The binder covered a surface of the target formed by one helix, the neighbouring strands and a loop, with a hydrophobic patch beside a run of charged side chains. The target was a helix-turn-helix transcriptional regulator from Algoriphagus, possibly a single domain of it, and the binder was an 85-residue minibinder. Nothing here was measured; every structure and effect was predicted.

Target sequence: MKEDEKIIRIVSALDLYVIEKIRNKREDSGMSQDALSVEMGFSDKLVGNIENPSLPAKYNIRQINLAAEALKCNVKDFLPPKGFLKDDLVRITVEKIWEKDNDGINKKIPVITKSEPLTEDEILEYNRKRQKT

Starting binder: QEEEEEEEEEELLKRLEEYYKLAAEVLQELKAEGKLTKETVEAELKKGNELYQEGSAFAGEDVEPFINFMILKRRFRRVARNLLQ

Predicted structure:
């Protein structure tokens, strides 16, 4: 019997948007996570850690620029086209699912299965921390 | 006007979900008939990505539709790639 593998995370909506846009462009170009990491000038684990929704890693502005160069596109291709996002944060559910790798071996990978607005308690906690600064 | 934009996003999300369902069924049928090729799977992935890009352009100020399109696209991609194995 397996324990509950659902993880709830509160993440930046914009960070998530950028990560998905870069990932989509990377996949369309046929480039592996390791290859993009190295082409950007970093450890071969950079992109894999960022694309793992259970980990806190995200692209900074410099890395977004390097990703655009590596993928031969514009920085703005990774950004929302219409102003700014209404919600700063989103509540995501991450679950591990079984998937076969290229060698036919089953392994669990973390995926986002759901997105929701923050709960009332989460909004209150977020606002409390902001007021402390 | 806001109500009209919300209905347009809901319709596009429904279209994408329906497309992914039908595409997966077609690929599964082709595999069962021994006719599935890598080229056909890649063509369906490309069409699915084009619809995803169209849908994500309506994200505007709300990220939730964008994330829902992302979840659907990621599921379809996993299904399609698994059929080649």
């Amino acid at each position: 019997m397996k324990e509950d593998e659902k993880i709830i995370r509160i993440v930046s909506a914009l960070d998530l948007y950028v990560i998905e846009k870069i990932r989509n462009k990377r996949e369309d170009s046929g480039m592996s996570q390791d290859a993009l990491s190295v082409e950007m000038g970093f450890s071969d684990k950079l992109v894999g850690n960022i694309e793992n929704p259970s980990l806190p890693a995200k692209y900074n502005i410099r890395q977004i620029n390097l990703a655009a160069e590596a993928l031969k596109c514009n920085v703005k291709d990774f950004l929302p086209p219409k102003g700014f996002l209404k919600d700063d944060l989103v509540r995501i559910t991450v679950e591990k699912i079984w998937e076969k790798d290229n060698d036919g071996i089953n392994k669990k990978i973390p995926v986002i299965t759901k997105s929701e607005p923050l709960t009332e308690d989460e909004i209150l906690e977020y606002n409390r921390k902001r007021q402390k600064t | 006007q806001e109500e009209e934009e919300e209905e347009e996003e809901e319709e596009l999300l429904k279209r994408l979900e329906e497309y992914y369902k039908l595409a997966a069924e077609v690929l599964q049928e082709l595999k069962a008939e021994g006719k599935l090729t890598k080229e056909t799977v890649e063509a369906e992935l490309k069409k699915g990505n084009e619809l995803y890009q169209e849908g994500s352009a309506f994200a505007g100020e709300d990220v939730e539709p964008f994330i829902n399109f992302m979840i659907l696209k990621r599921r379809f991609r996993r299904v399609a790639r698994n059929l080649l194995q």

The binder's third helix made most of the contact. Its Val63, Phe66 and Ile67 lay around the target's Ala13, Leu16 and Tyr17, while its Lys73, Arg74 and Arg77 faced the target's Glu20, Asn24 and Glu27.

## Candidate 1

Glu61Gly + Asn82Arg was predicted to bind far more tightly than the start and became the baseline. Gly61 kept a backbone hydrogen bond to the target's Lys86 but lost the packing there, and Arg82 only grazed the target's Trp98. Elsewhere, binder Val63 gained the target's Tyr17, and binder Glu64 its Val90 and Ser115. A more flexible loop may have let the helix settle, though neither replacement was tested alone.

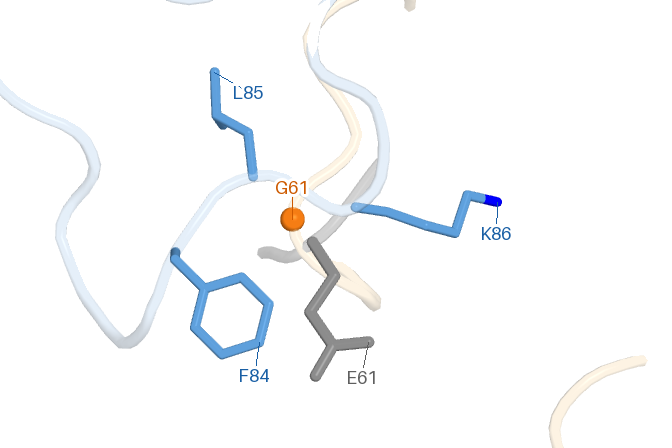
Glu61Gly beside target Phe84, Leu85 and Lys86, with the old side chain gray, the new one orange and target residues blue. Only one of the repeated predictions is pictured each time, with dashes for its possible hydrogen bonds; the text follows the consensus of the predictions, so the two can differ.

## Candidate 2

With Asn49Val + Lys73His, predicted binding was much weaker. Asn49 had hydrogen-bonded to the target's Asp28, and Lys73 had formed a salt bridge with it and a hydrogen bond with the target's Asn24. Val49 made no lasting contact, and the shorter, mostly neutral His73 only brushed Asn24, so Asp28 lost both partners.

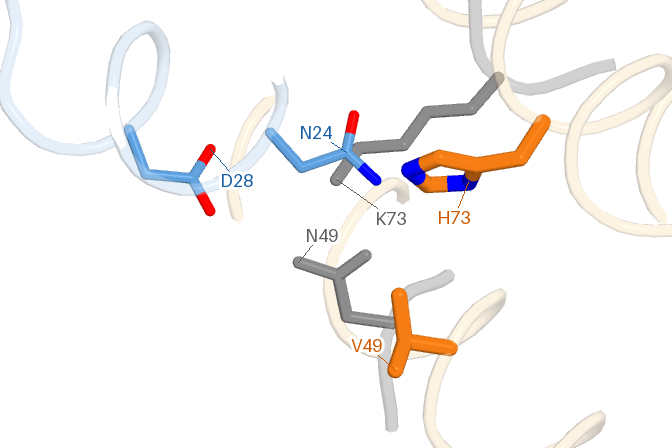
Asn49Val + Lys73His near target Asn24 and Asp28.

## Candidate 3

Val63Glu + Phe66Glu was predicted to bind more weakly. In a shifted pose, Glu63 left the target's Ala13 and Val90 for the loop around its Lys82. Glu66 formed a hydrogen bond to the target's Tyr17 and a salt bridge to its Lys21, but these apparently did not repay the loss of two hydrophobic side chains.

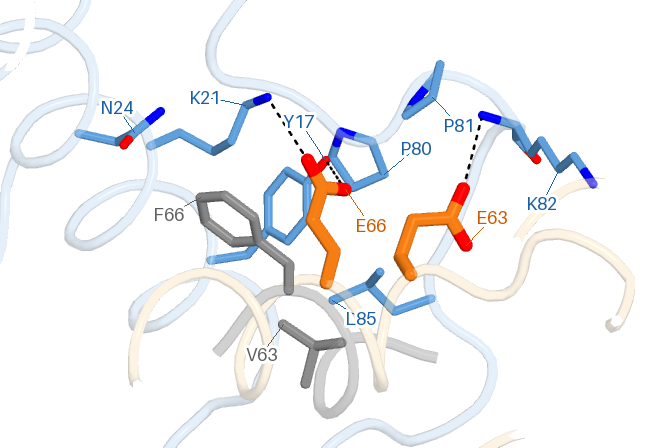
Val63Glu + Phe66Glu with target Tyr17, Lys21, Lys82 and Leu85.

## Candidate 4

Gly60Lys + Met70Lys gave far weaker predicted binding. Gly60 had skimmed the target's Lys86, and Met70 had rested on its Asn24. The altered binder could not be placed reliably on the target, so no new contacts were available to explain the result.

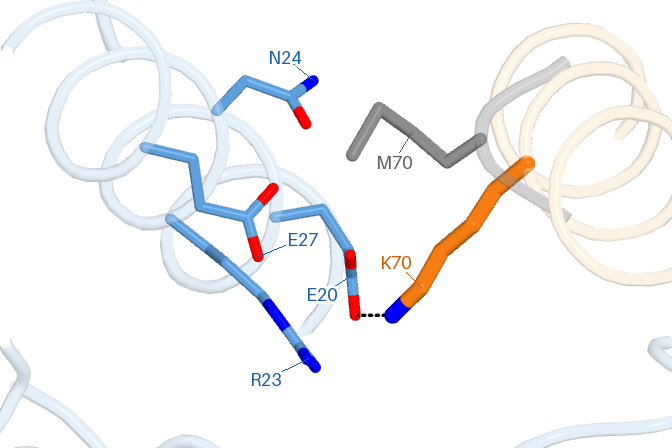
Met70Lys with target Glu20, Arg23, Asn24 and Glu27.

## Candidate 5

The binder carrying Lys73Glu + Arg74Gln was expected to bind much more weakly. Salt bridges from Lys73 to the target's Asp28, and from Arg74 to its Glu20 and Glu27, disappeared. Both new residues still made hydrogen bonds, but Glu73 put a negative charge near Glu20, probably a poor match for this acidic stretch.

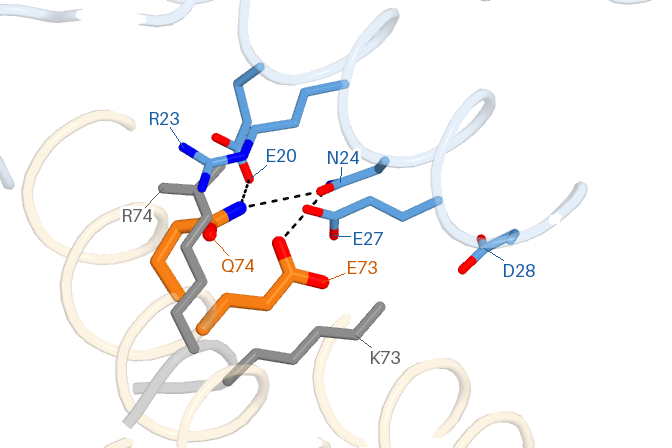
Lys73Glu + Arg74Gln facing target Glu20, Asn24, Glu27 and Asp28.

## Candidate 6

Phe58Met + Arg77Gln was predicted to bind far more weakly. Phe58, in the binder's second helix, had nestled against the target's Tyr17, Pro80, Pro81 and Leu85, and Arg77 had paired with the target's Asp28. Neither new residue held a stable contact, and either loss could have been responsible.

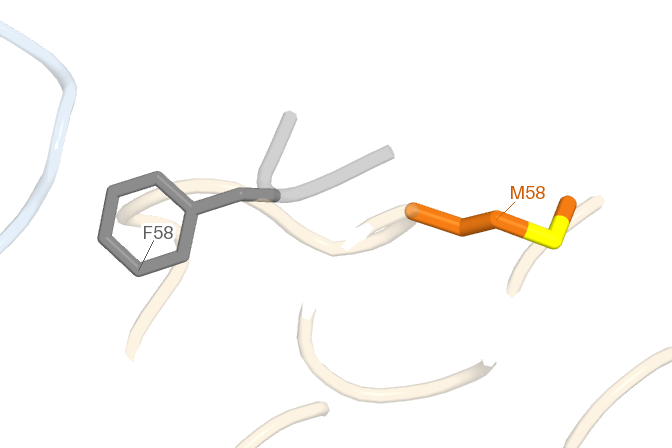
Phe58Met, with the old binder laid onto the new pose and no target residue close enough to draw.

## Candidate 7

Phe66Leu + Arg74Trp left predicted binding about unchanged and was not carried forward. Leu66 retained packing on the target's Tyr17, Glu20 and Lys21. As the pose shifted, Trp74 gave up arginine's salt bridges and lay against the target's Ile97 and Val111. Hydrophobic contact with the strands may have offset the lost charge pairing.

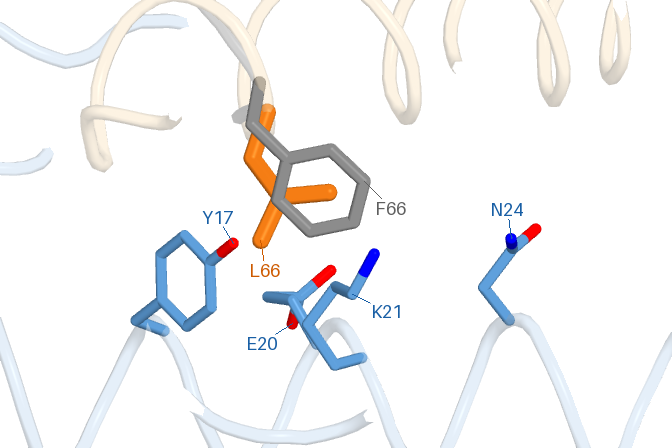
Phe66Leu against target Tyr17, Glu20, Lys21 and Asn24.

## Candidate 8

Predicted binding weakened sharply with Phe58Trp + Ile71Asn. The binder moved, and of phenylalanine's target partners the bulkier Trp58 kept only Pro81. Ile71 had covered the target's Ile112, Thr113 and Lys114, whereas Asn71 offered a hydrogen bond to the backbone of Ile112. Reduced packing at both sites was a plausible cause.

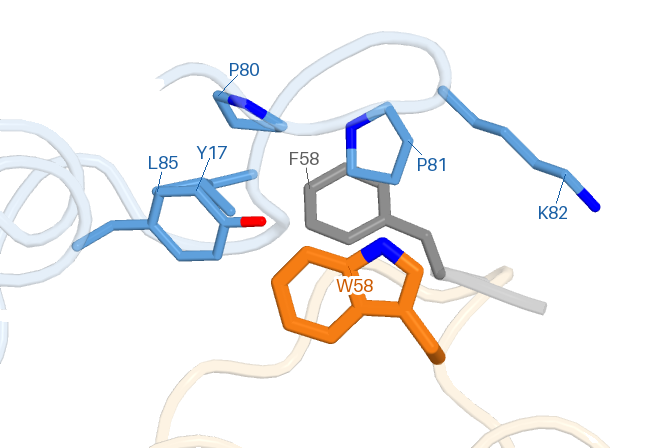
Phe58Trp beside target Tyr17, Pro80, Pro81 and Leu85.

## Candidate 9

Phe66Trp + Ile67Thr was modelled as binding more weakly. In an altered pose, Trp66 met the target's Leu16 and Tyr17 but left its Glu20, Lys21 and Asn24. Thr67 hydrogen-bonded to the target's Ser115 and lost isoleucine's packing on Leu16 and Glu20, perhaps being too small and polar for that space.

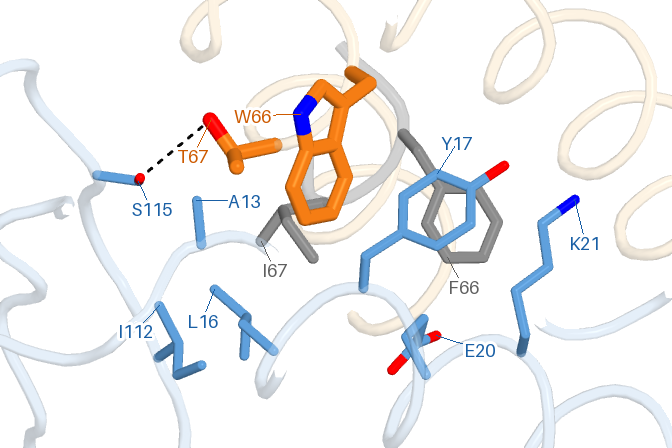
Phe66Trp + Ile67Thr among target Leu16, Tyr17, Glu20 and Ser115.

## Candidate 10

Phe58Leu + Ile67Leu was predicted to bind much more weakly. The pose changed, and Leu58 kept none of the ring's contacts with the target's Tyr17 and nearby loop. Leu67 still touched the target's Leu16 and Ser115 but exchanged its Glu20 for Val90. Staying hydrophobic was evidently not enough, suggesting that shape mattered at one or both positions.

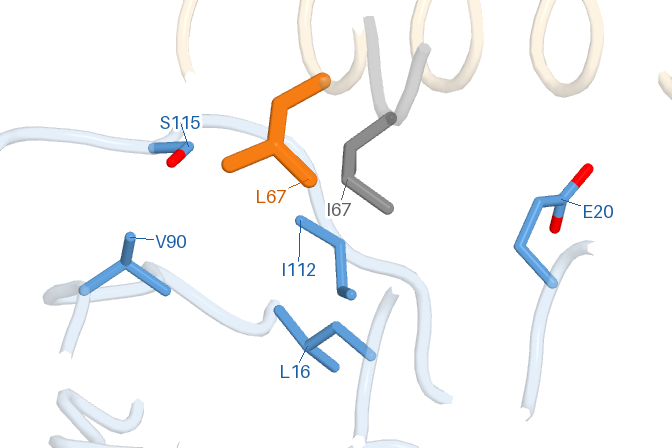
Ile67Leu with target Leu16, Glu20, Val90 and Ser115.

## Candidate 11

For Glu64Ser + Ile71Arg, computed binding was far weaker. Glu64 had spanned the target's Val90, Ser115, Glu116 and Pro117; in the shifted pose, Ser64 reached only Ser115, although it added hydrogen bonds there. Arg71 hardly met the target strand that Ile71 had covered, and a flexible, charged side chain may have suited it poorly.

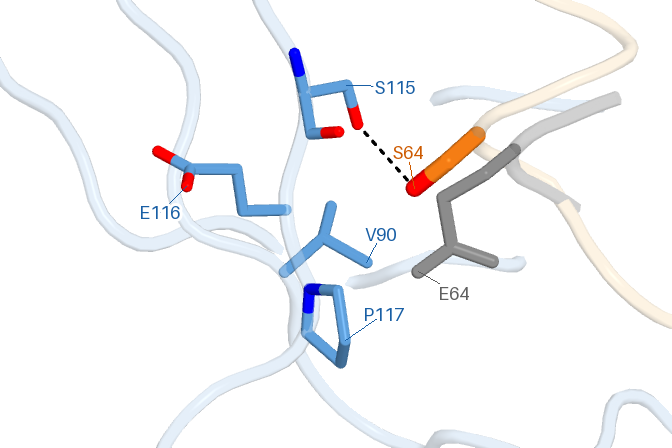
Glu64Ser near target Val90, Ser115, Glu116 and Pro117.

## Candidate 12

Val63Leu + Arg75Tyr was predicted to bind more weakly. Leu63 kept valine's partners and added the target's Leu16, while Tyr75 lost only a glancing contact with the target's Thr113. The backbone hydrogen bond from binder Gly61 to target Lys86 also went, but the contacts gave no clear explanation.

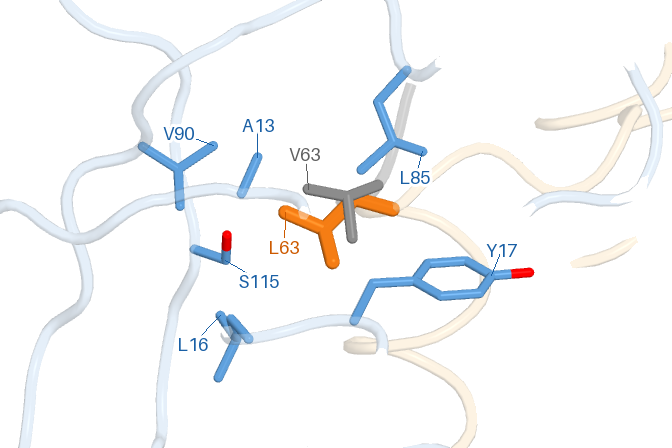
Val63Leu among target Ala13, Leu16, Tyr17 and Val90.

## Candidate 13

Glu50Ala + Ile67Leu brought a large drop in predicted binding. Binder position 50 had no consistent target contact before or after. Leu67 again traded the target's Glu20 for its Val90 as the pose moved, and binder Val63 lost the target's Tyr17 and Val90. This hinted that isoleucine's branching helped seat the helix, though an indirect effect of Ala50 remained possible.

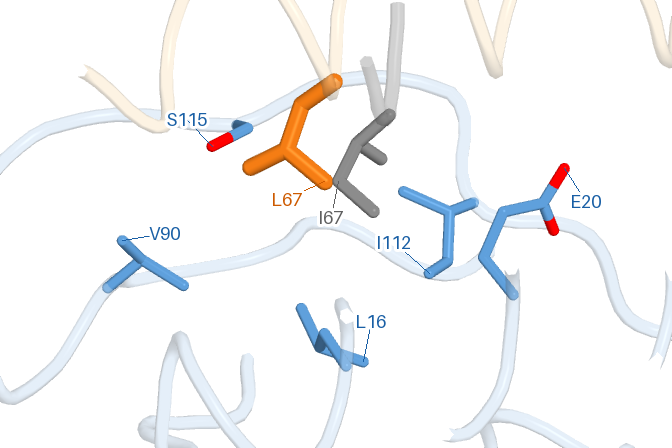
Ile67Leu beside target Leu16, Glu20, Val90 and Ile112.

## Candidate 14

With Phe58Leu + Ile67Glu, the binder was expected to bind far more weakly. Leu58 again lost hold of the target in a displaced pose. Glu67 kept only the target's Ser115, plausibly because a carboxylate suited neither the target's hydrophobic Leu16 nor its acidic Glu20.

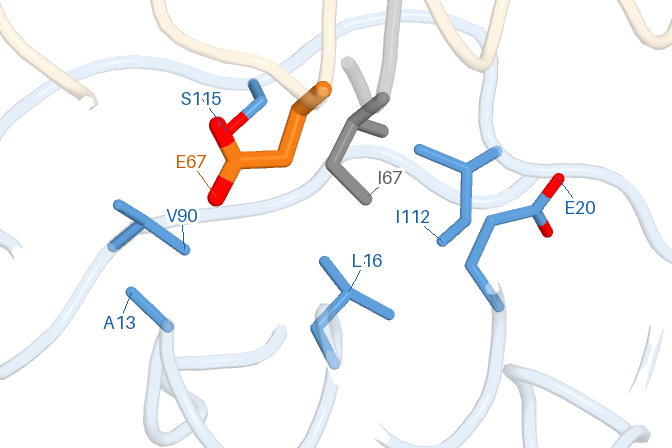
Ile67Glu with target Leu16, Glu20, Val90 and Ser115.

## Candidate 15

Asn49Asp + Val63Phe was predicted to bind more tightly and became the baseline. Phe63 kept valine's contacts with the target's Ala13, Tyr17 and Val90 and extended to its Leu16 and Leu85. Asp49 exchanged a hydrogen bond to the target's Asp28 for a close approach of like charges, and binder Gly61 lost its hydrogen bond to target Lys86. Fuller coverage of the hydrophobic patch therefore seemed the likelier source of the gain, although neither replacement was isolated.

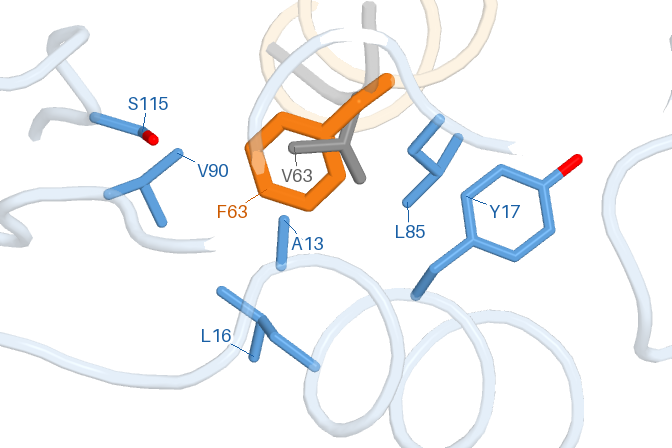
Val63Phe among target Ala13, Leu16, Tyr17, Leu85 and Val90.

## Candidate 16

Glu64Asp + Arg78Gln was predicted to bind much more weakly than the new baseline. Arg78 had lain across the target's Ile97 and Glu99, which Gln78 scarcely reached. Binder position 64 made only marginal contact either way, but binder Phe63 lost the target's Ala13, Leu16 and Val90. The shorter side chains may have loosened both ends of the helix.

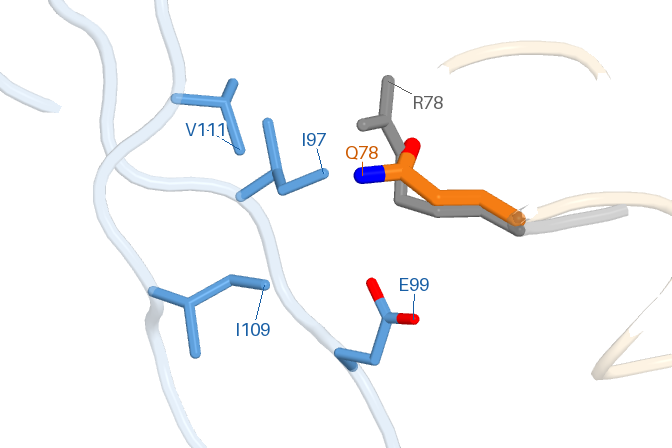
Arg78Gln near target Ile97, Glu99, Ile109 and Val111.

## The resulting design

Candidate 15 was the best overall. It carried Asn49Asp + Glu61Gly + Val63Phe + Asn82Arg and was predicted to bind far more tightly than the start, with a confidently modelled interface. In this complex, Arg82 formed a salt bridge with the target's Glu99 and a hydrogen bond to the backbone of its Trp98.

Final binder: QEEEEEEEEEELLKRLEEYYKLAAEVLQELKAEGKLTKETVEAELKKGDELYQEGSAFAGGDFEPFINFMILKRRFRRVARRLLQ

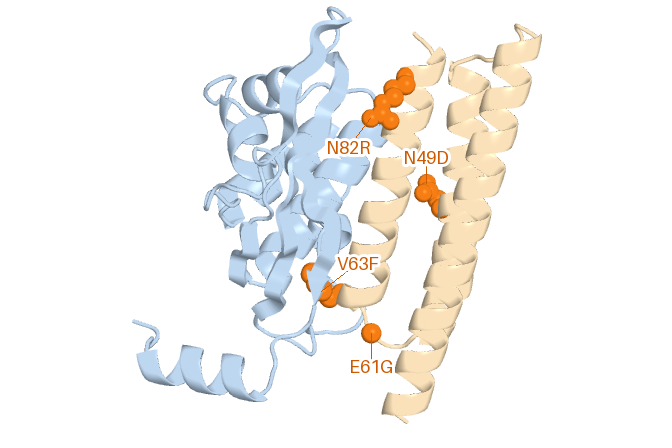
The whole final complex, with the target pale blue, the binder pale orange and side chains that differ from the start as orange spheres.

## What the predictions favored

The predictions favored a helix with well-fitted hydrophobic side chains: Phe63 in the patch around the target's Leu16, Tyr17 and Val90, Phe66 along the target helix, Ile67 between the target's Leu16 and Ser115, and Ile71 on the strand at its Ile112. They also favored keeping the binder's Phe58, since every candidate that replaced it fared far worse.

Further along, they favored long, positive binder side chains: Lys73, Arg74 and Arg77 opposite the target's Glu20, Glu27 and Asp28, and Arg78 and Arg82 by its Glu99. Leu66 together with Trp74 was a tolerated alternative, and Gly61 in the binder's loop accompanied the largest gain.

They disfavored polar or charged residues at the binder's hydrophobic positions, leucine at 67, shorter side chains at 64, and loss of the positive charge at 73, 77 or 78. Because replacements always came in pairs, each single-position preference remained an inference.